We begin with a 93-residue minibinder set against its target, an Apea-like HEPN domain-containing protein from Alphaproteobacteria. Every structure and every effect on binding here is computed rather than measured.

Here is the target: MTGRFLDILAAARLDDALEAAAEGRPLILRARRADTAQRLLHRAAYGSVSLEILTVDADSPAPQAALIEAGARCVPGIADLGECSTSRRLDYKLFVVDLRGREAGPWLTLAGTFARMRAEVTEGPALVLIGSMAGAPAGCDFLDDGGFVGPAEAIMFTGERRQRAGLLAECADAAAIEVSRGDLAQLGELLDLKDRERFDPTDWLGRQPVSEVKLLWRTRDEVCATWLARNAPLRLRERVWRGHVSVMFPWIANALADFLEKHGRRLPASLPDRHTGAPIPRAEFEWGELLYCLNQQDGSLGDRAYHIKKVRNALAHRRPLDWAMASRLEADVTALMRWT

And here is the starting design: MLELLKKMSIEDVIFMFEVKWFQINVNVFFIEMNPGMPKEEKREKLEDLIEKAEENLRILEEYRKDHKDEKLEEVIEKTKELLEKLKRMLEEV

Here is the predicted structure of the unmutated complex.
Amino acid sequence: MTGRFLDILAAARLDDALEAAAEGRPLILRARRADTAQRLLHRAAYGSVSLEILTVDADSPAPQAALIEAGARCVPGIADLGECSTSRRLDYKLFVVDLRGREAGPWLTLAGTFARMRAEVTEGPALVLIGSMAGAPAGCDFLDDGGFVGPAEAIMFTGERRQRAGLLAECADAAAIEVSRGDLAQLGELLDLKDRERFDPTDWLGRQPVSEVKLLWRTRDEVCATWLARNAPLRLRERVWRGHVSVMFPWIANALADFLEKHGRRLPASLPDRHTGAPIPRAEFEWGELLYCLNQQDGSLGDRAYHIKKVRNALAHRRPLDWAMASRLEADVTALMRWT
Amino acid sequence: MLELLKKMSIEDVIFMFEVKWFQINVNVFFIEMNPGMPKEEKREKLEDLIEKAEENLRILEEYRKDHKDEKLEEVIEKTKELLEKLKRMLEEV
């Protein structure tokens, strides 16, 4: 299931790029993943467009001449770059230059020139460069396979695998997404962990083989979580925290709002601000004001509010929750709501 | 489209429509994540996605007449579920 989801997702990304390439925007494909070149060739034949591959000699010291030669092999009489880039007899052809392990500079220059010429017509051939390029010339598109799995795709994958429900499961899922940052195989492994490890997988990650592969997450290069576990554990903790806070802050805020709606008339209409003395109206109470009020009336409920305040404060200070802190929250809120 | 499908293995046909399903589903997700989208823009996008899902389903139903495969039935069912979701979303606009 994990492998098929990635296969489908990669195909969707490559299909979109190949459509743009067929419309005259050369593709500069950064291939970080071992199988991306093979996937591209398969999608050219069987994807949303059907393109015939024209292999270009990537070892040539003369990129323009190599492209012309590939064009002339397909359509005799092709003699210059203008014809190679604009001939309608090359409609639905895809020039492929595989630059992995090779110098890309002259080929990027060629791709930019191809794009300018190709832009003058509505039909003609497509061009793709595969390699380690960091960007694309004007008129070309850049695709980095390190970014094939973004946040939306990770959320969709997680939702399809959902095995558990409830606050702790949602929090653990959010943490797994933030920890893995586009590594879908790792995300699948994290989602399969037992509850305590799923909630904070830091120790589990420390036991895994270290990966130095970098993927792209929200436009930034991101190191693998297994590398962070060994070399920068505070950065790994921040990823876990981002997952925890994304679920817990809204939940805790809603719990406060719900409590004030149900039981607010049992609280003072206002309290003095401890710093200014100005009245804080009940509608503006936070967990601190609630804790103060509850301690005056029922110490057991005060203890529940205190714990919730501690959790909120830990998250506000960028600290992830441990299982013990998180696992009692629902019971604490339930006890507060049942205040008689 | 059916003539192209005759030249393909059943595995490649199934995969093609899994990709088409995914492309529609990603667009649904982006609509769901943008609650501030103007209603007319949202309606137009949903109508376009419905048209695509309906065309995909029509082709799959015709293809299934001559092919029996468990995974083919799975992609047909997923396409039907996506179409019903799209129609519900359009009604809520």

The binder lays its second helix across a largely helical patch of the target. At one end, the binder's Phe15 and Val19 rest against target Ile8 and Ala11, while its Glu18 forms a salt bridge with target Arg4. In the middle, binder Phe22 sits among target Phe5, Ile8, Leu9 and Met156. Farther along, binder Phe29 and Phe30 meet target Ala152. This is our initial parent sequence, and a candidate replaces it only by ranking higher.

## Candidate 1: M16L, F29T and F30K

We start with three edits on that helix. Binder Met16 grazes target Tyr46 and Gly47, Phe29 covers target Ala152, Ile155 and Met156, and Phe30 leans on the same alanine.

With these edits, predicted binding improves greatly, and this becomes the parent sequence. Leu16 settles against target Gly47 and Ser48, Thr29 and Lys30 keep the rings' partners, and binder Phe22 and Met33 gain contacts. Shedding two bulky rings may let the helix seat better, but we cannot credit any one edit.

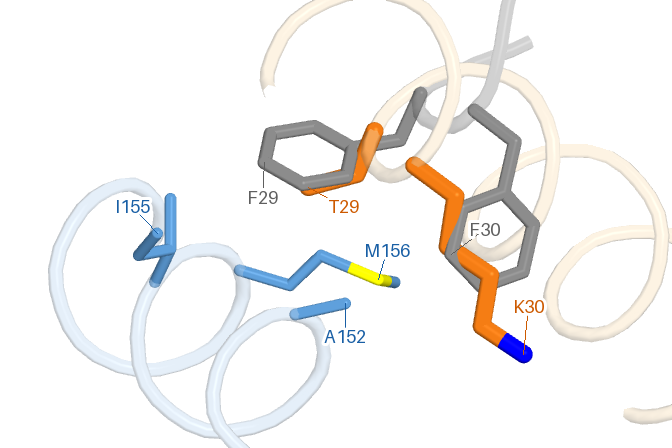
F29T and F30K beside target Ala152, Ile155 and Met156, with old side chains in gray, new ones in orange and target residues in blue. The close-ups each come from a single predicted structure, whose polar contacts are dashed; the text counts only contacts that most of the models share.

## Candidate 2: F22R and N25Q

Now consider binder Phe22, surrounded by target Phe5, Ile8, Leu9, Ala12, Glu153 and Met156, and binder Asn25, which also touches that methionine.

Introducing F22R and N25Q sharply decreases predicted affinity, so the parent sequence stays. No reliable pose emerges, leaving us no contacts to read. Burying a charge among hydrophobic side chains is a likely cost, though Gln25 may contribute.

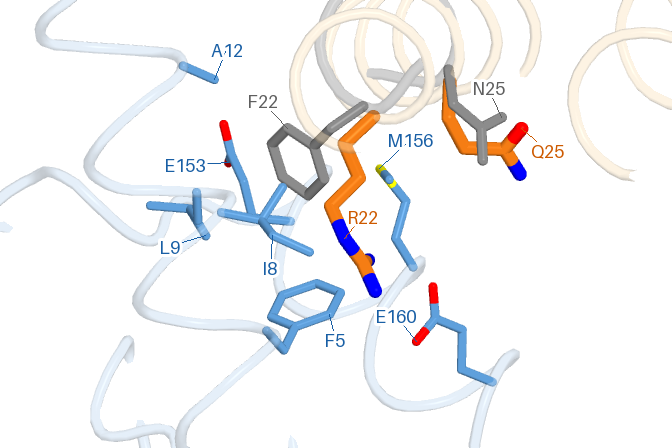
F22R and N25Q laid onto the parent's pose, near target Phe5, Ile8, Leu9 and Met156.

## Candidate 3: V19W and F22K

Here lysine replaces the same central ring, while tryptophan replaces binder Val19, which lies against target Ile8, Ala11 and Ala12.

Between this candidate and the parent sequence, the predicted advantage goes to the parent by a wide margin. Again the binder cannot be placed with confidence. Lysine plausibly shares arginine's problem, and tryptophan may crowd the target helix, but the two effects are entangled.

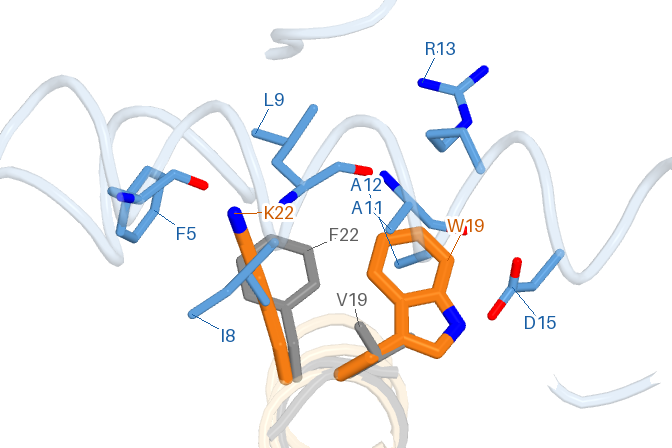
V19W and F22K laid onto the parent's pose, near target Phe5, Ile8, Leu9, Ala11 and Ala12.

## Candidate 4: V19I

This edit adds one carbon to binder Val19, facing target Ile8, Ala11 and Ala12.

The V19I candidate is expected to bind on par with the parent sequence, and it is not carried forward. Ile19 keeps both alanines but loses target Ile8. Binder Phe15 gains target Arg4, while binder Phe22 and Gln23 give up some contacts. The interface seems to absorb a little extra bulk without profiting from it.

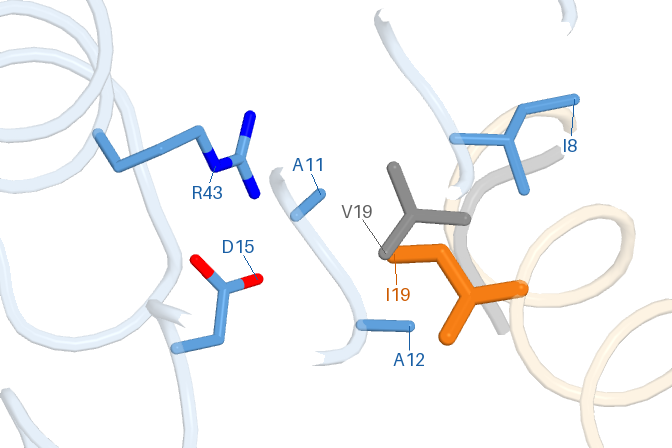
V19I beside target Ile8, Ala11 and Ala12.

## Candidate 5: L16A, E18D and F22Y

In the parent, Leu16 touches target Gly47 and Ser48, Glu18 pairs with target Arg4 while resting on Ile8, and Phe22 fills the hydrophobic cluster.

The modelled grip of this candidate loosens, and the parent sequence stands. Ala16 has no lasting contact. Asp18 keeps the salt bridge but loses target Ile8, Tyr22 loses target Phe5, and binder Gln23 drops its hydrogen bond to target Asp16. Shorter side chains and a hydroxyl in greasy surroundings could each play a part.

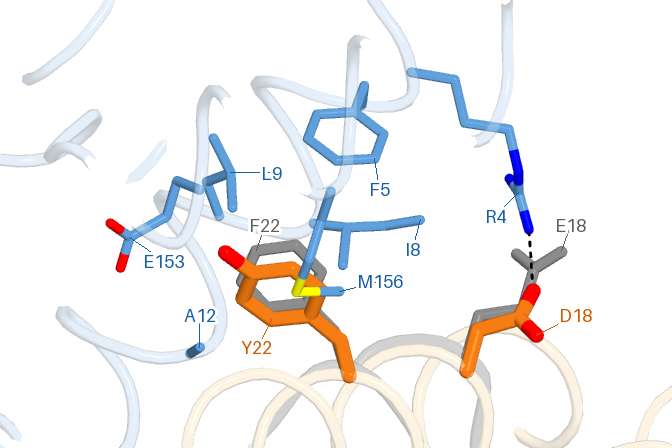
F22Y and E18D beside target Arg4, Phe5, Ile8 and Met156.

## Candidate 6: L16F and N25A

Binder Leu16 lies on the target loop at Gly47 and Ser48, and binder Asn25 lies on target Met156. One grows, and the other shrinks.

Compared with the parent sequence, the binder carrying L16F and N25A shows a gain in predicted affinity, and it becomes the new parent. Phe16 rests on target Gly47. Ala25 still touches target Met156, now joined by binder Trp21. Glycine leaves backbone exposed for a flat ring to cover, and alanine may make room for the tryptophan, so either edit could help.

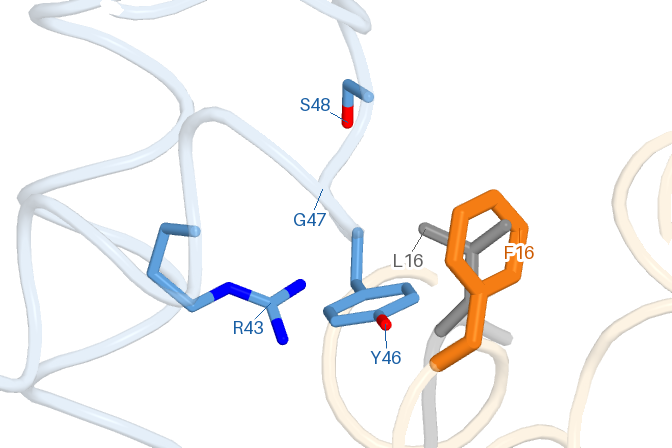
L16F beside target Arg43, Tyr46, Gly47 and Ser48.

## Candidate 7: F16L

Now binder Phe16, on target Gly47, returns to leucine while Ala25 stays.

With F16L, predicted binding suffers badly, so Phe16 is retained. The binder adopts a different pose, with Leu16 only brushing target Val245, Ser246 and Phe249. This suggests the ring helps hold this sequence in place. Yet leucine suits the original pose when the binder has Asn25, and the contacts do not explain that difference.

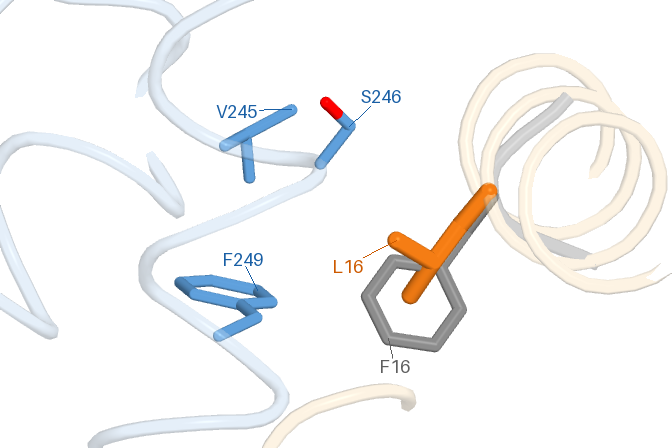
F16L, with the parent laid onto the candidate's pose, near target Val245, Ser246 and Phe249.

## Candidate 8: F15A

Next door, binder Phe15 spreads over target Asp7, Ile8 and Ala11. This edit cuts it back to a methyl group.

Introducing F15A greatly decreases computed affinity, and the parent sequence is kept. Ala15 makes no persistent contact, and binder Val19 loses target Ile8 too. Because this edit comes alone, we have good grounds to infer that the ring anchors this end of the helix.

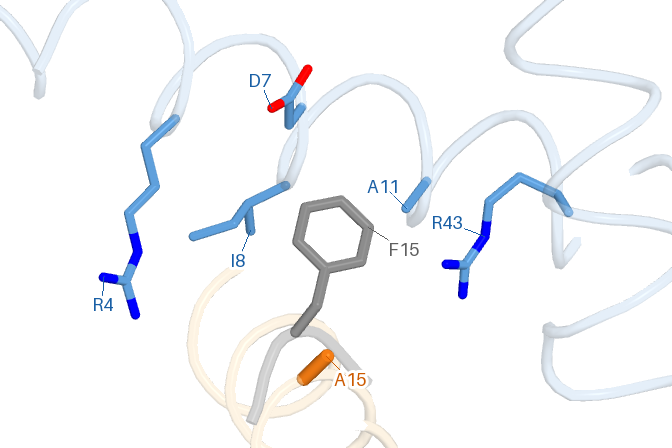
F15A beside target Asp7, Ile8 and Ala11.

## Candidate 9: I14A, A25F and K30M

Before these edits, binder Ile14 skims target Arg4, Ala25 touches target Met156, and Lys30 rests on target Ala152.

Set this candidate against the parent sequence, and the predicted advantage lies heavily with the parent. There is no trustworthy pose to inspect. Phe25 might crowd binder Trp21, but we cannot divide the loss among the three edits.

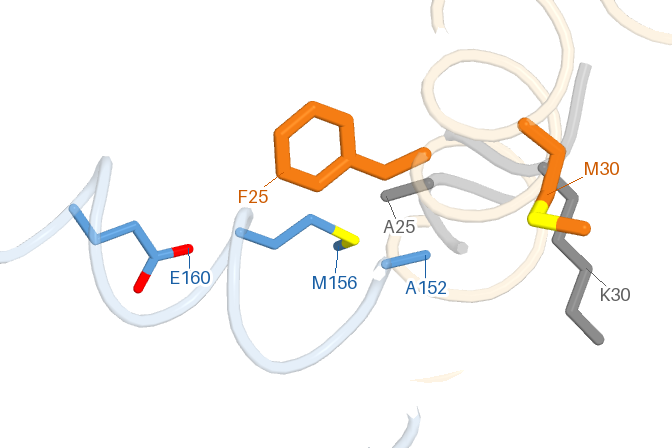
A25F and K30M near target Ala152, Met156 and Glu160.

## Candidate 10: L4K

We move to the binder's first helix, where Leu4 has no consistent contact with the target.

The L4K candidate is expected to bind more strongly than the parent sequence, and it takes over that role. Lys4 forms hydrogen bonds to target Ser50 and the backbone of target Gly47, and binder Gln23 regains one to the backbone of target Ala12. Lysine's length and terminal amino group probably let it reach polar partners that leucine cannot use.

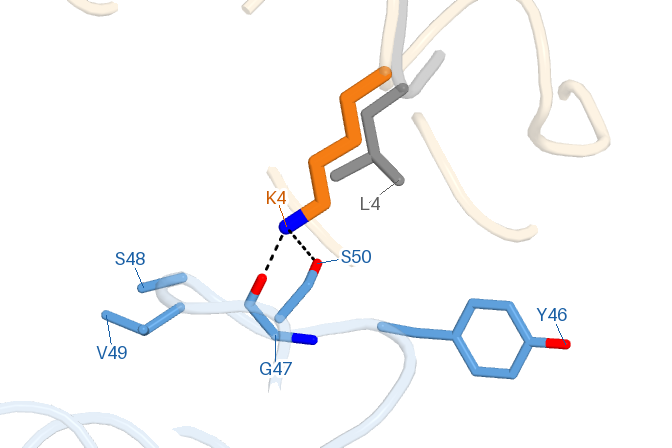
L4K beside the target stretch from Tyr46 to Ser50.

## Candidate 11: F15G, V19L and A25W

Binder Phe15 now touches target Asp7, Ile8, Ala11 and Arg43. Val19 meets target Ile8, Ala11 and Ala12, and Ala25 just reaches target Met156.

With these three edits, the modelled grip loosens dramatically, and none is kept. The pose is too uncertain to give contacts. Losing the Phe15 ring fits what we saw with alanine, and glycine can also destabilize a helix, though the two enlarged side chains may add to the cost.

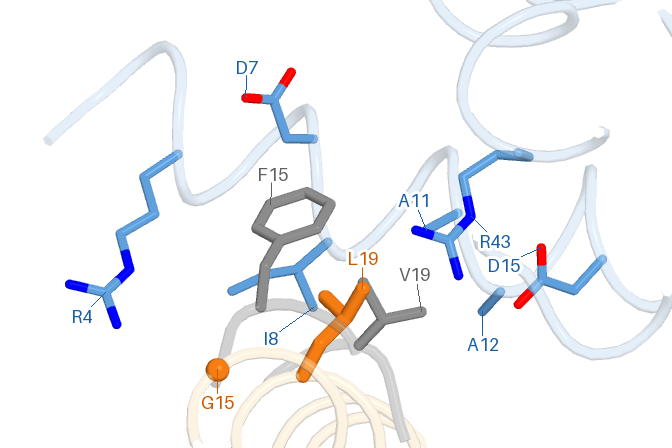
V19L and F15G near target Asp7, Ile8, Ala11, Ala12 and Arg43.

## Candidate 12: K71E

This edit reverses the charge of Lys71, on the binder's fourth helix, which has no regular partner on the target.

Compared with the parent sequence, the binder carrying K71E shows essentially no change in predicted affinity, so the lysine stays. Glu71 finds no partner either, which probably explains the indifference.

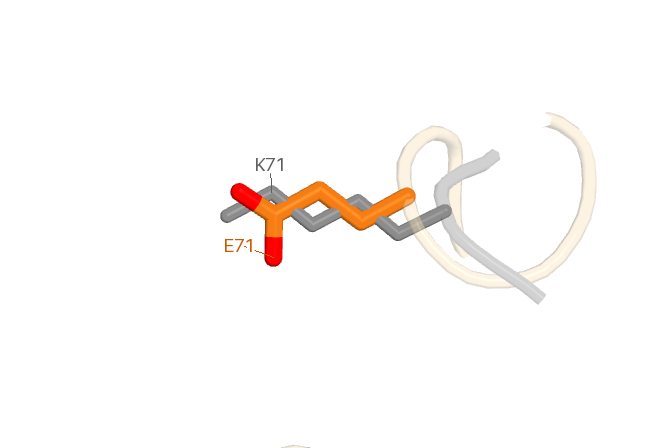
K71E, with no target residue near enough to draw.

## Candidate 13: A25F

Binder Ala25, in glancing contact with target Met156, becomes phenylalanine, this time alone.

With A25F, predicted binding suffers, and the parent sequence holds. Phe25 does settle on target Met156, but binder Trp21 loses that methionine and binder Val26 loses target Glu153. The ring appears to gain its contact at its neighbours' expense.

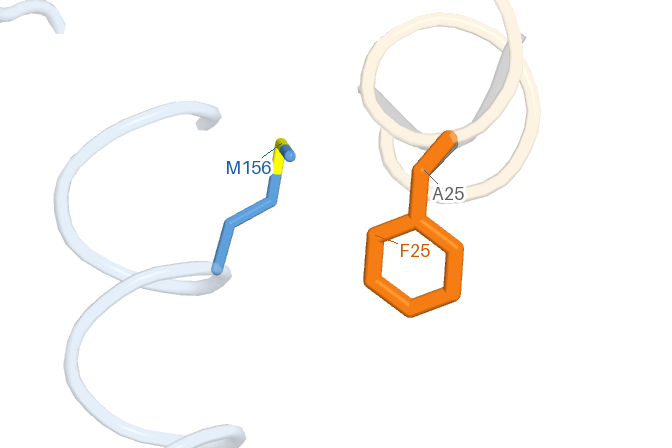
A25F beside target Met156.

## Candidate 14: K4Y and F15N

Binder Lys4 hydrogen-bonds to target Gly47 and Ser50, and binder Phe15 covers target Asp7, Ile8, Ala11 and Arg43.

When K4Y and F15N face the parent sequence, the parent has a large predicted advantage. Tyr4 only brushes the target loop, and Asn15 scarcely reaches target Arg43. Binder Phe16 and Val19 also lose target Gly47 and Ile8, respectively. Both the missing hydrogen bonds and the missing ring probably matter.

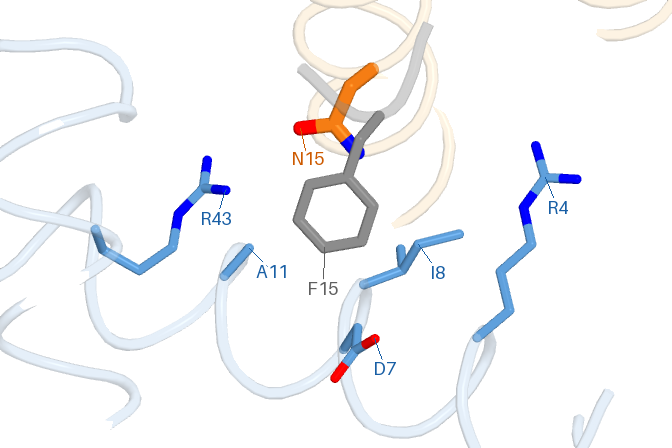
F15N beside target Asp7, Ile8, Ala11 and Arg43.

## What the predictions favor

The best design is candidate 10, which ranks far above the start in predicted binding. It carries L4K, M16F, N25A, F29T and F30K.

Here is its sequence: MLEKLKKMSIEDVIFFFEVKWFQIAVNVTKIEMNPGMPKEEKREKLEDLIEKAEENLRILEEYRKDHKDEKLEEVIEKTKELLEKLKRMLEEV

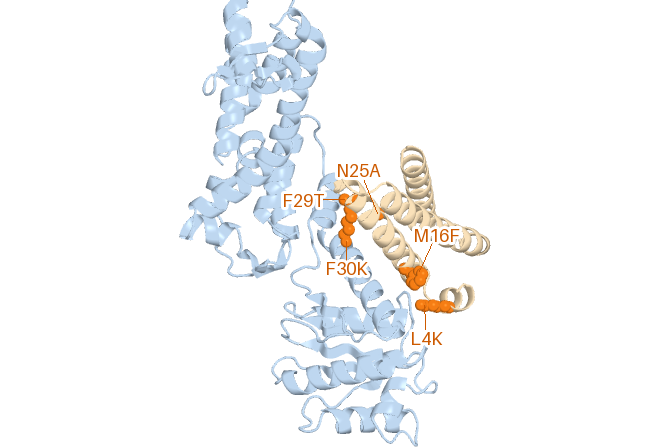
The whole final complex, with the target in pale blue, the binder in pale orange and side chains that differ from the start as orange spheres.

So what does this target want? The predictions favor a helix with a hydrophobic face: phenylalanine at binder positions 15 and 22, flanking target Ile8, and valine or isoleucine at 19. At the target loop around Gly47, they favor a ring at binder position 16 and a long hydrogen-bond donor, lysine, at 4. Binder Glu18 and Gln23 add polar links to target Arg4 and Asp16.

Near target Met156, they favor a small residue at binder position 25, apparently leaving room for Trp21 and Val26. Binder Thr29, Lys30 and Met33 cover the area around target Ala152, although none is tested alone.

The changes to avoid are removing the ring at 15 or 16, adding bulk at 25 and, judging from combined edits, putting a positive charge at 22.